# A nanobody against a Pseudomonas carrier domain, change by change

Let's begin with a serine, a small polar residue at the edge of a patch of valines. It sat in the binding site of our target, a carrier domain-containing protein from Pseudomonas.

Here is the target: MSGFMSDDLECQVIQVLSGYLRVDRRTIKSDSRLVEDLCVDSVGVVEIVISINEAFGIDLPDADVTAWRTVGDICCLVRKCKWG

And the starting nanobody: QVQLVESGGGMVQPGGSLRLSCAASGFTSSDSRSHWVRRAPGKGPEWVSTIEDDGGTIYYADSVKGRFTISRDNAKNTLYLQMNSLKPEDTALYYCAKADIIEDHGPYLLLYWGQGTQVTVSS

The two are predicted to dock like this:
């Protein structure tokens, strides 16, 4: 990469999301809303959680997965679970 | 605390049947959508089936359609997956999950899932 991403975790989350949503990862931002902007439904969220768990070696949902509105919320929870 | 516990997995020959159960505790709402998801050895997750909370709408992945039946007993707070005509490719760790989109100051996602129960289909 021509520089480093200042938030590698966010890029990895976005990569997982782009794969399951079948959209260009460049259209996904931290403030993208999961339901309104990305059209994630309850099936999609289950698949996303499992893929996130595998990608990061964590065990979501761990009590703290209760309110995901944006991509940033996922990133925050992953960061908490990985280093918290 | 919310807990989902899967059971009913085991080893079975091709063509056999198993019935998986998922007991939910700590939930007071009956309007959550319920799902089965599986993960085969060395593979990513695969969605299997979804049942709407009231049992009116049911969905299956193409790979299991006609062989698997999802159902729910709301009085017992238990989700079921009847698996018939099992194939070696059905070998996986099977998870139940409860997920919903909550309309409260904008939509958000609420998800819980269990630890899984192993299903092995081999001759």
């Amino acid at each position: 990469m021509s520089g480093f991403m200042s938030d590698d975790l966010e890029c990895q989350v976005i990569q997982v999301l782009s794969g399951y949503l079948r959209v260009d990862r460049r259209t996904i931002k931290s403030d993208s809303r999961l339901v309104e902007d990305l059209c994630v439904d309850s099936v999609g969220v289950v698949e996303i959680v499992i893929s996130i768990n595998e990608a990061f070696g964590i065990d979501l949902p761990d009590a703290d997965v209760t309110a995901w509105r944006t991509v940033g919320d996922i990133c925050c929870l992953v960061r908490k679970c990985k280093w918290g | 605390q919310v807990q989902l516990v899967e059971s009913g997995g085991g080893m079975v020959q091709p063509g056999g049947s198993l019935r998986l159960s998922c007991a939910a505790s700590g939930f007071t709402s009956s309007d959550s959508r319920s799902h089965w998801v599986r993960r085969a050895p060395g593979k990513g997750p695969e969605w299997v089936s979804t049942i709407e909370d009231d049992g009116g709408t049911i969905y299956y992945a193409d790979s299991v359609k006609g062989r698997f039946t999802i159902s729910r007993d709301n009085a017992k707070n238990t989700l079921y997956l009847q698996m018939n005509s099992l194939k070696p490719e059905d070998t996986a760790l099977y998870y139940c999950a409860k997920a919903d989109i909550i309309e409260d100051h904008g939509p958000y996602l609420l998800l819980y899932w269990g630890q899984g129960t192993q299903v092995t289909v081999s001759s």

Every structure and binding effect I describe was computed, and none was measured. Numbering runs sequentially along each chain, without an antibody scheme. Each trial modified the working design, the best so far, and was compared with it.

## Trial 1: I to F at position 101, Y to Q at 108, L to F at 109

In the binder's CDR3 loop, I101 touched target V35, Y108 lay against A67 and R69, and L109 met L34, V35 and V45 while pairing backbones with W68. With these changes, predicted binding went down. No reliable pose emerged, so crowding by the phenylalanines was only a guess.

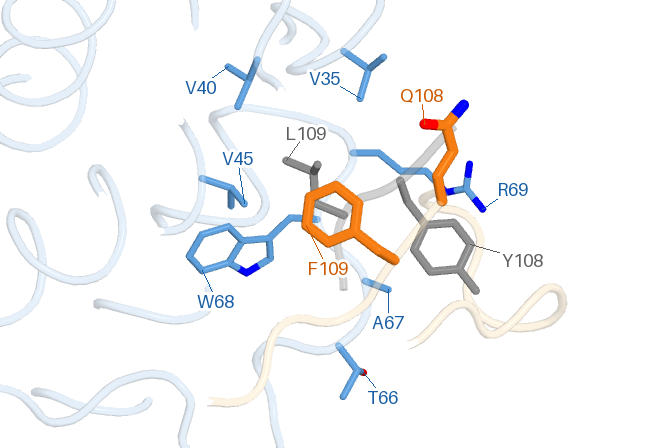
Changes L to F at 109 and Y to Q at 108 on the earlier pose, old side chains gray and new orange, with target residues including V35 and W68 blue. Throughout, dashed lines are the polar contacts of just the one model drawn; the text goes by what most predictions agree on, which may be fewer bonds.

## Trial 2: H to Q at position 35, P to E at 107

H35 in CDR1 contacted target S42 and V43, and P107 in CDR3 contacted V35 and E36. Introducing glutamine and glutamate lowered modelled binding. The pose was uncertain, and neither change could be blamed alone.

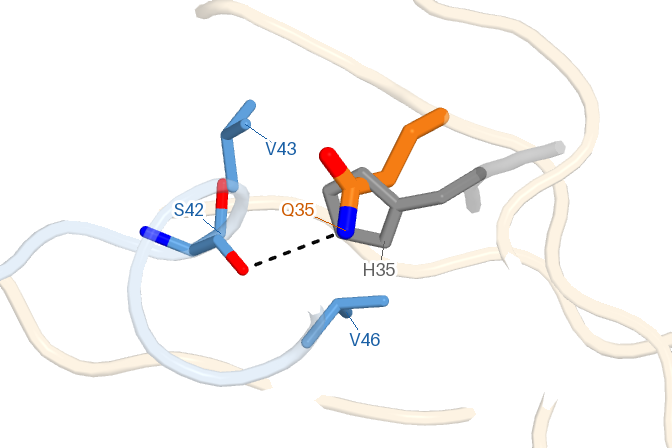
H to Q at 35, near target S42, V43 and V46.

## Trial 3: P to D at position 107

Now that proline, against target V35 and E36, changed alone. With aspartate, the binder was predicted to bind much as before. D107 kept both contacts and added a backbone hydrogen bond to E36, perhaps offset by their like charges. Proline stayed.

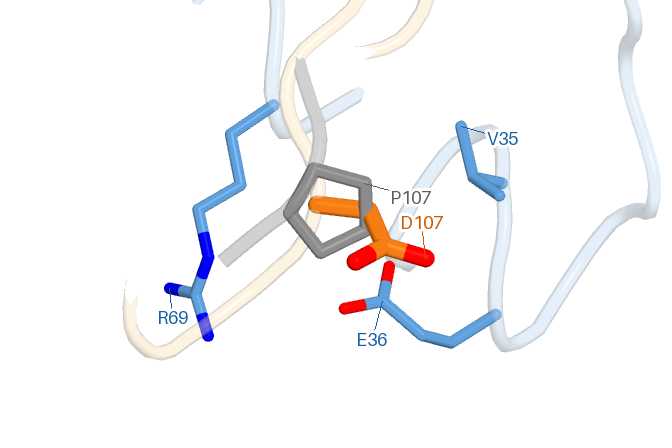
P to D at 107, near target V35, E36 and R69.

## Trial 4: I to F at position 101

Binder I101 rested on target V35. With phenylalanine there, computed binding fell. There was no trustworthy pose, but the ring may have been too bulky, which could also account for trial 1.

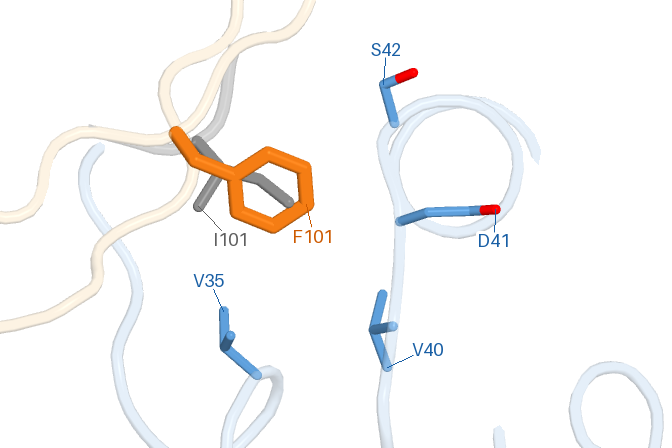
I to F at 101, near target V35 and D41.

## Trial 5: R to K at position 33, P to K at 107, L to D at 111

R33 in CDR1 grazed target S42; in CDR3, P107 met V35 and E36, and L111 covered V45 and V49. Introducing these changes reduced predicted binding. The placement was unresolved, though a carboxylate among valines would plausibly be costly.

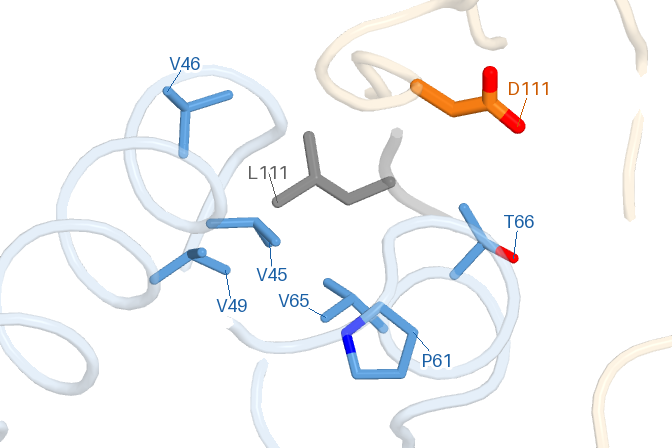
L to D at 111, near target V45 and V49.

## Trial 6: A to H at position 99, H to D at 105, Y to Q at 112

Within CDR3, A99 touched target S42, the H105 backbone hydrogen-bonded to R69, and Y112 brushed P61. Once changed, the binder was expected to hold more loosely. Without a dependable structure, the cause stayed open.

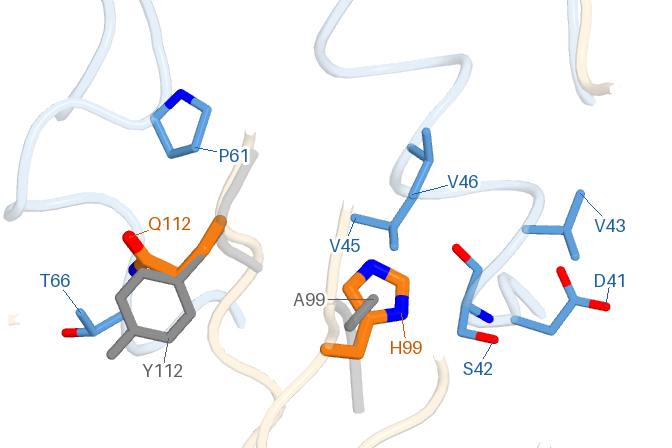
A to H at 99 and Y to Q at 112 on the earlier pose, near target S42 and P61.

## Trial 7: L to I at position 109

Recall that binder L109 nestled against target L34, V35 and V45. With isoleucine, predicted binding was about level. Those contacts and the backbone bond to W68 survived, suggesting that either isomer fitted. Leucine stayed.

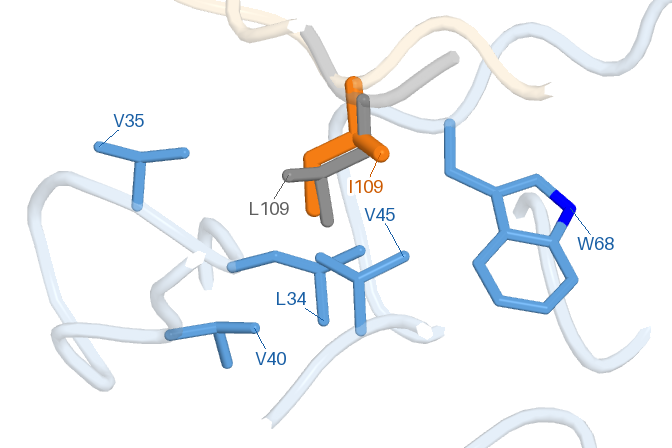
L to I at 109, near target L34, V35 and V45.

## Trial 8: R to S at position 33, D to E at 100

Binder R33 scarcely reached target S42, and D100 in CDR3 had no lasting partner. Introducing serine and glutamate raised predicted binding, and this became the working design.

S33 hydrogen-bonded to both the side chain and backbone of target S42, which E100 only skimmed. The pose shifted: binder D31 also bonded to S42, and framework R39 formed a salt bridge with target D59. A small hydroxyl side chain probably allowed a closer approach, although neither change was tested alone.

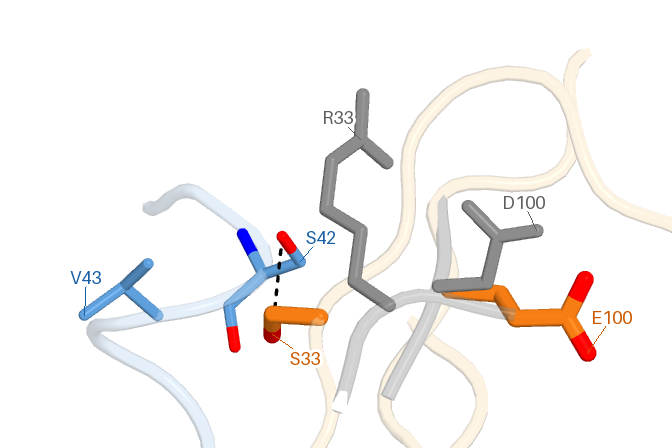
R to S at 33 and D to E at 100, near target S42 and V43.

## Trial 9: S to R at position 32

Next door in CDR1, S32 lightly touched target S42. Once it became arginine, the modelled binder held more loosely. R32 gained nothing, while binder D31 lost its bond to S42 and S33 its packing there. The longer side chain may have disturbed its neighbours.

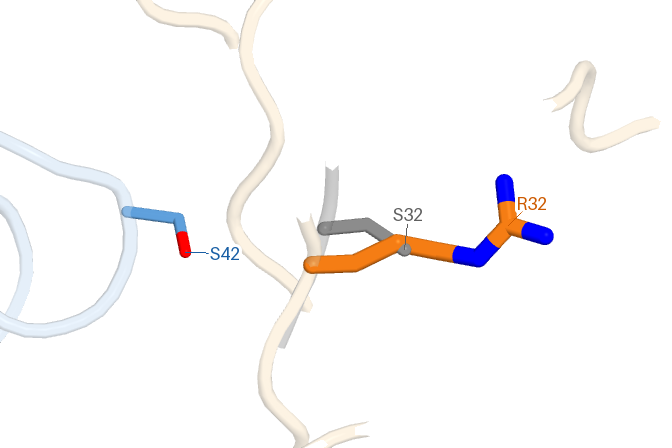
S to R at 32, near target S42.

## Trial 10: Y to F at position 108, L to E at 110, L to K at 111

Along CDR3, Y108 contacted target A67 and R69, L110 contacted V65 and A67, and L111 touched V49 while pairing backbones with T66. With these changes, predicted binding dropped sharply. No convincing pose remained; burying charges on this nonpolar surface was a likely cause.

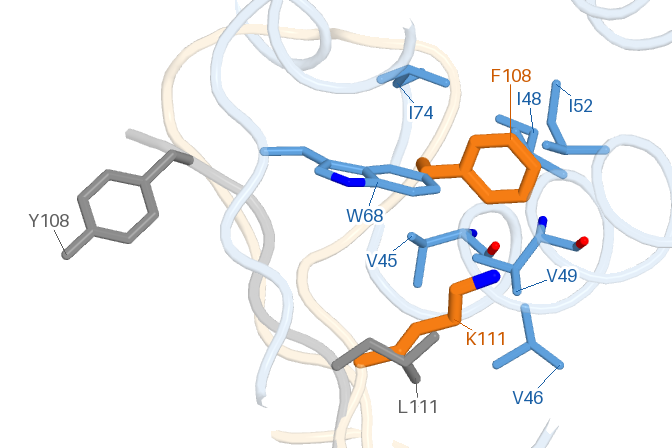
L to K at 111 and Y to F at 108 on the earlier pose, near target V49 and W68.

## Trial 11: S to H at position 32, H to W at 35, A to I at 99

Binder S32 grazed target S42, A99 leaned on it, and H35 now touched V46. Introducing larger residues lowered computed binding. H32 found no steady partner, W35 extended to target I50, and I99 reached V45 and V46. Binder D31 and S33 lost hydrogen bonds to S42, possibly outweighing the extra packing.

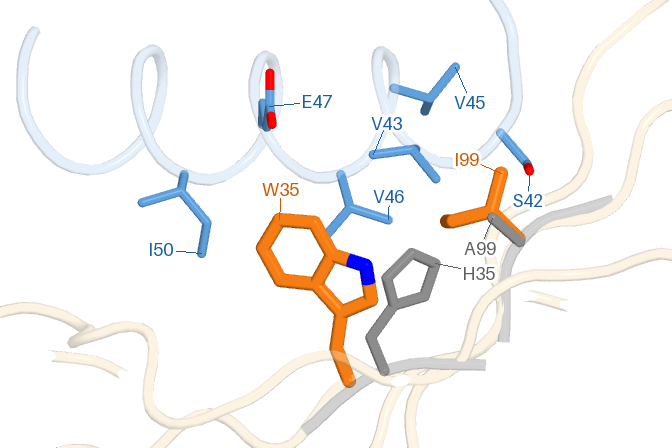
H to W at 35 and A to I at 99, near target S42, V46 and I50.

## Trial 12: A to V at position 99, I to L at 101

Binder A99 sat against target S42, and I101 against V35 and D41. With valine and leucine in place, the binder was predicted to hold about as before, and neither was kept. V99 added target V45, L101 lost D41, and CDR1 loosened around S42. Gains and losses apparently cancelled.

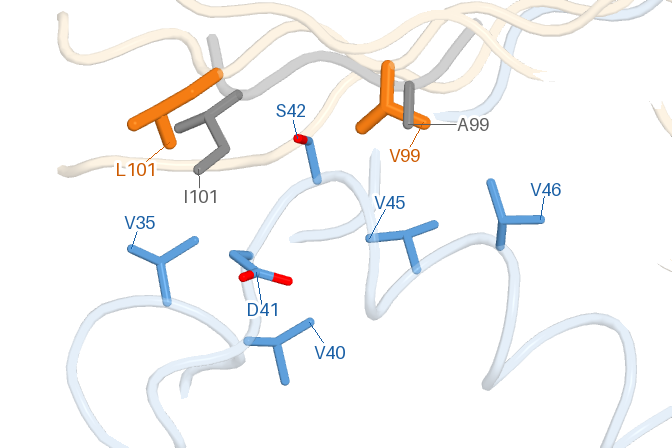
A to V at 99 and I to L at 101, near target V35, S42 and V45.

## Trial 13: L to Y at position 109

Binder L109 lay among target L34, V35, V40 and V45, its backbone bonded to W68. With tyrosine, predicted binding went up, giving a new working design.

Y109 gave up L34, V40 and the W68 bond, but reached D41 and hydrogen-bonded to the S42 backbone. In CDR2, E52 bonded to target S42 and Y59 met V43, while binder D31 and S33 lost bonds to S42. Tyrosine may have suited this boundary by offering a ring to the valines and a hydroxyl to the polar loop.

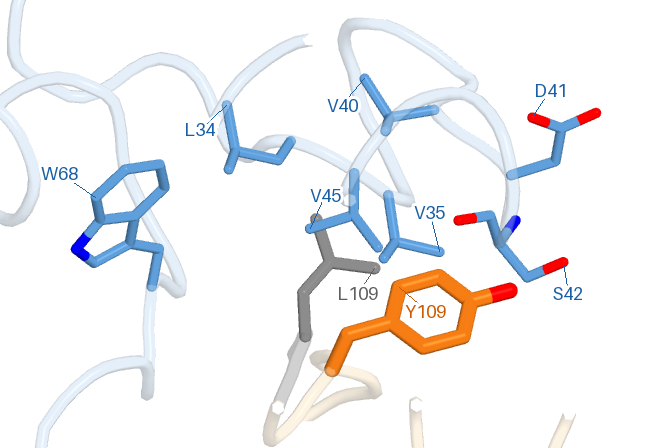
L to Y at 109, near target V35, D41, S42 and V45.

## Trial 14: P to A at position 107, L to Y at 110

Binder P107 touched target V35 and E36, and L110 touched A67. Introducing alanine and tyrosine weakened modelled binding. A107 kept V35 and made a backbone bond to E36, while Y110 reached nothing new. Binder D104 and G106 lost their backbone bonds to target R69, so the loop may have sat less securely.

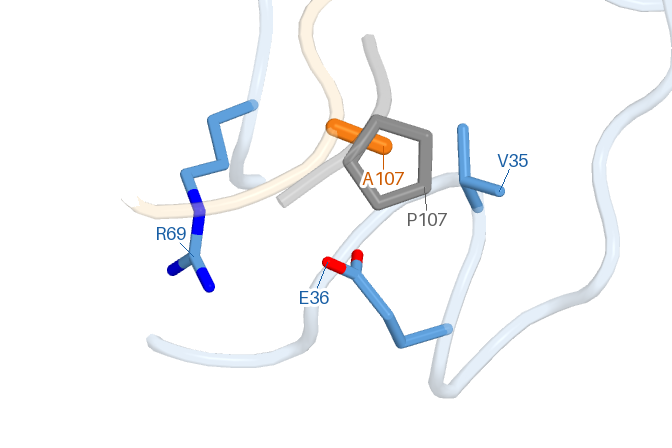
P to A at 107, near target V35, E36 and R69.

## Trial 15: Y to W at position 59, D to E at 104, Y to V at 108

Y59 in CDR2 touched target V43; in CDR3, the D104 backbone bonded to R69, and Y108 covered A67 and R69. Once changed, the binder was predicted to grip less tightly. W59 kept V43, E104 disengaged, and V108 traded target A67 for W68. Losing the broad ring or the bond could explain it.

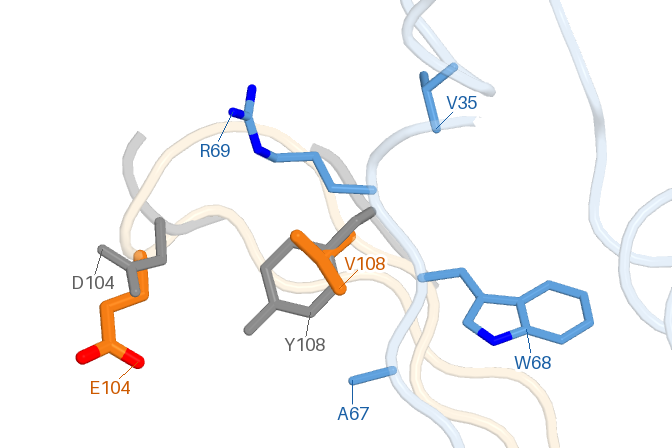
Y to V at 108 and D to E at 104, near target A67, W68 and R69.

## Trial 16: P to R at position 107, Y to W at 108, Y to L at 109

Binder P107 met target V35 and E36, Y108 met A67 and R69, and Y109 spanned V35, D41, S42 and V45. With these changes, predicted binding rose, and all were kept.

R107 retained its packing and made backbone bonds to target E36 and R69. W108 spread across A67, W68 and R69, and L109 recovered its nonpolar contacts and W68 bond. Binder S33 regained its bond to the S42 backbone. Since leucine alone had ranked below tyrosine, the gain probably involved positions 107 and 108, whose shares could not be separated.

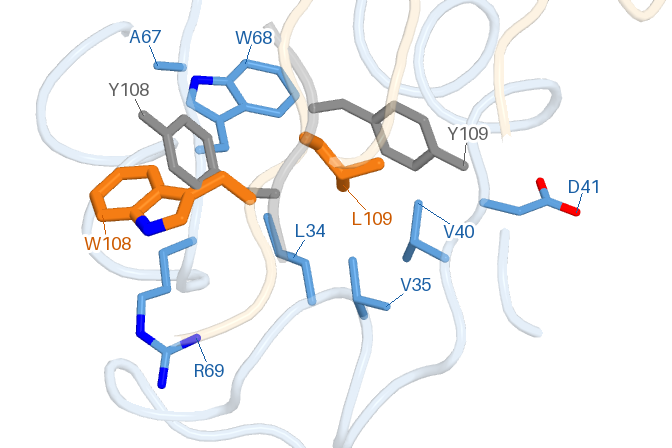
Y to L at 109 and Y to W at 108, near target V35, A67, W68 and R69.

## What this target wants from a binder

That last variant was the best overall, with predicted binding far above the start. It carried S33, E100, R107 and W108, and its modelled interface was moderately confident.

Here is its sequence: QVQLVESGGGMVQPGGSLRLSCAASGFTSSDSSSHWVRRAPGKGPEWVSTIEDDGGTIYYADSVKGRFTISRDNAKNTLYLQMNSLKPEDTALYYCAKAEIIEDHGRWLLLYWGQGTQVTVSS

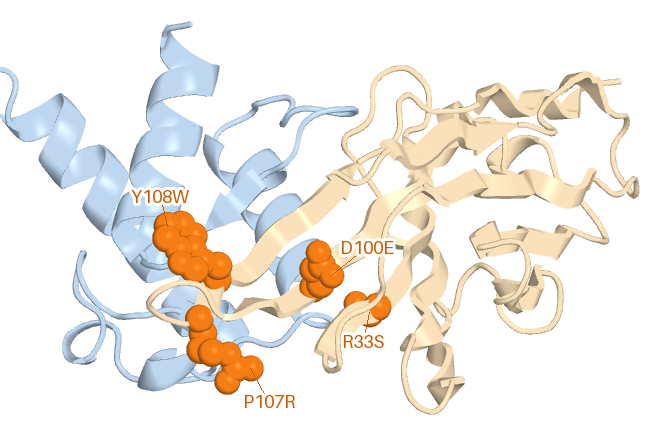
The final complex, target pale blue and binder pale orange, with side chains that differ from the start as orange spheres.

So what should you take home? The predictions favored a CDR3 that paired backbones with target T66 and W68, with a broad aromatic at 108 and leucines at 109 to 111 covering nonpolar surface. Position 109 also accepted isoleucine and, in one setting, preferred tyrosine. Arginine at 107 did well beside tryptophan, hydrogen-bonding through its backbone.

Around target S42, they favored a small hydrogen-bonding residue at binder position 33, tested together with glutamate at 100. The framework completed the interface, with V37 and P45 on target I50 and R39 paired with D59.

They argued against phenylalanine at 101 and arginine at 32 and, less directly, against charges at 110 and 111. Extra packing alone did not guarantee better predicted binding.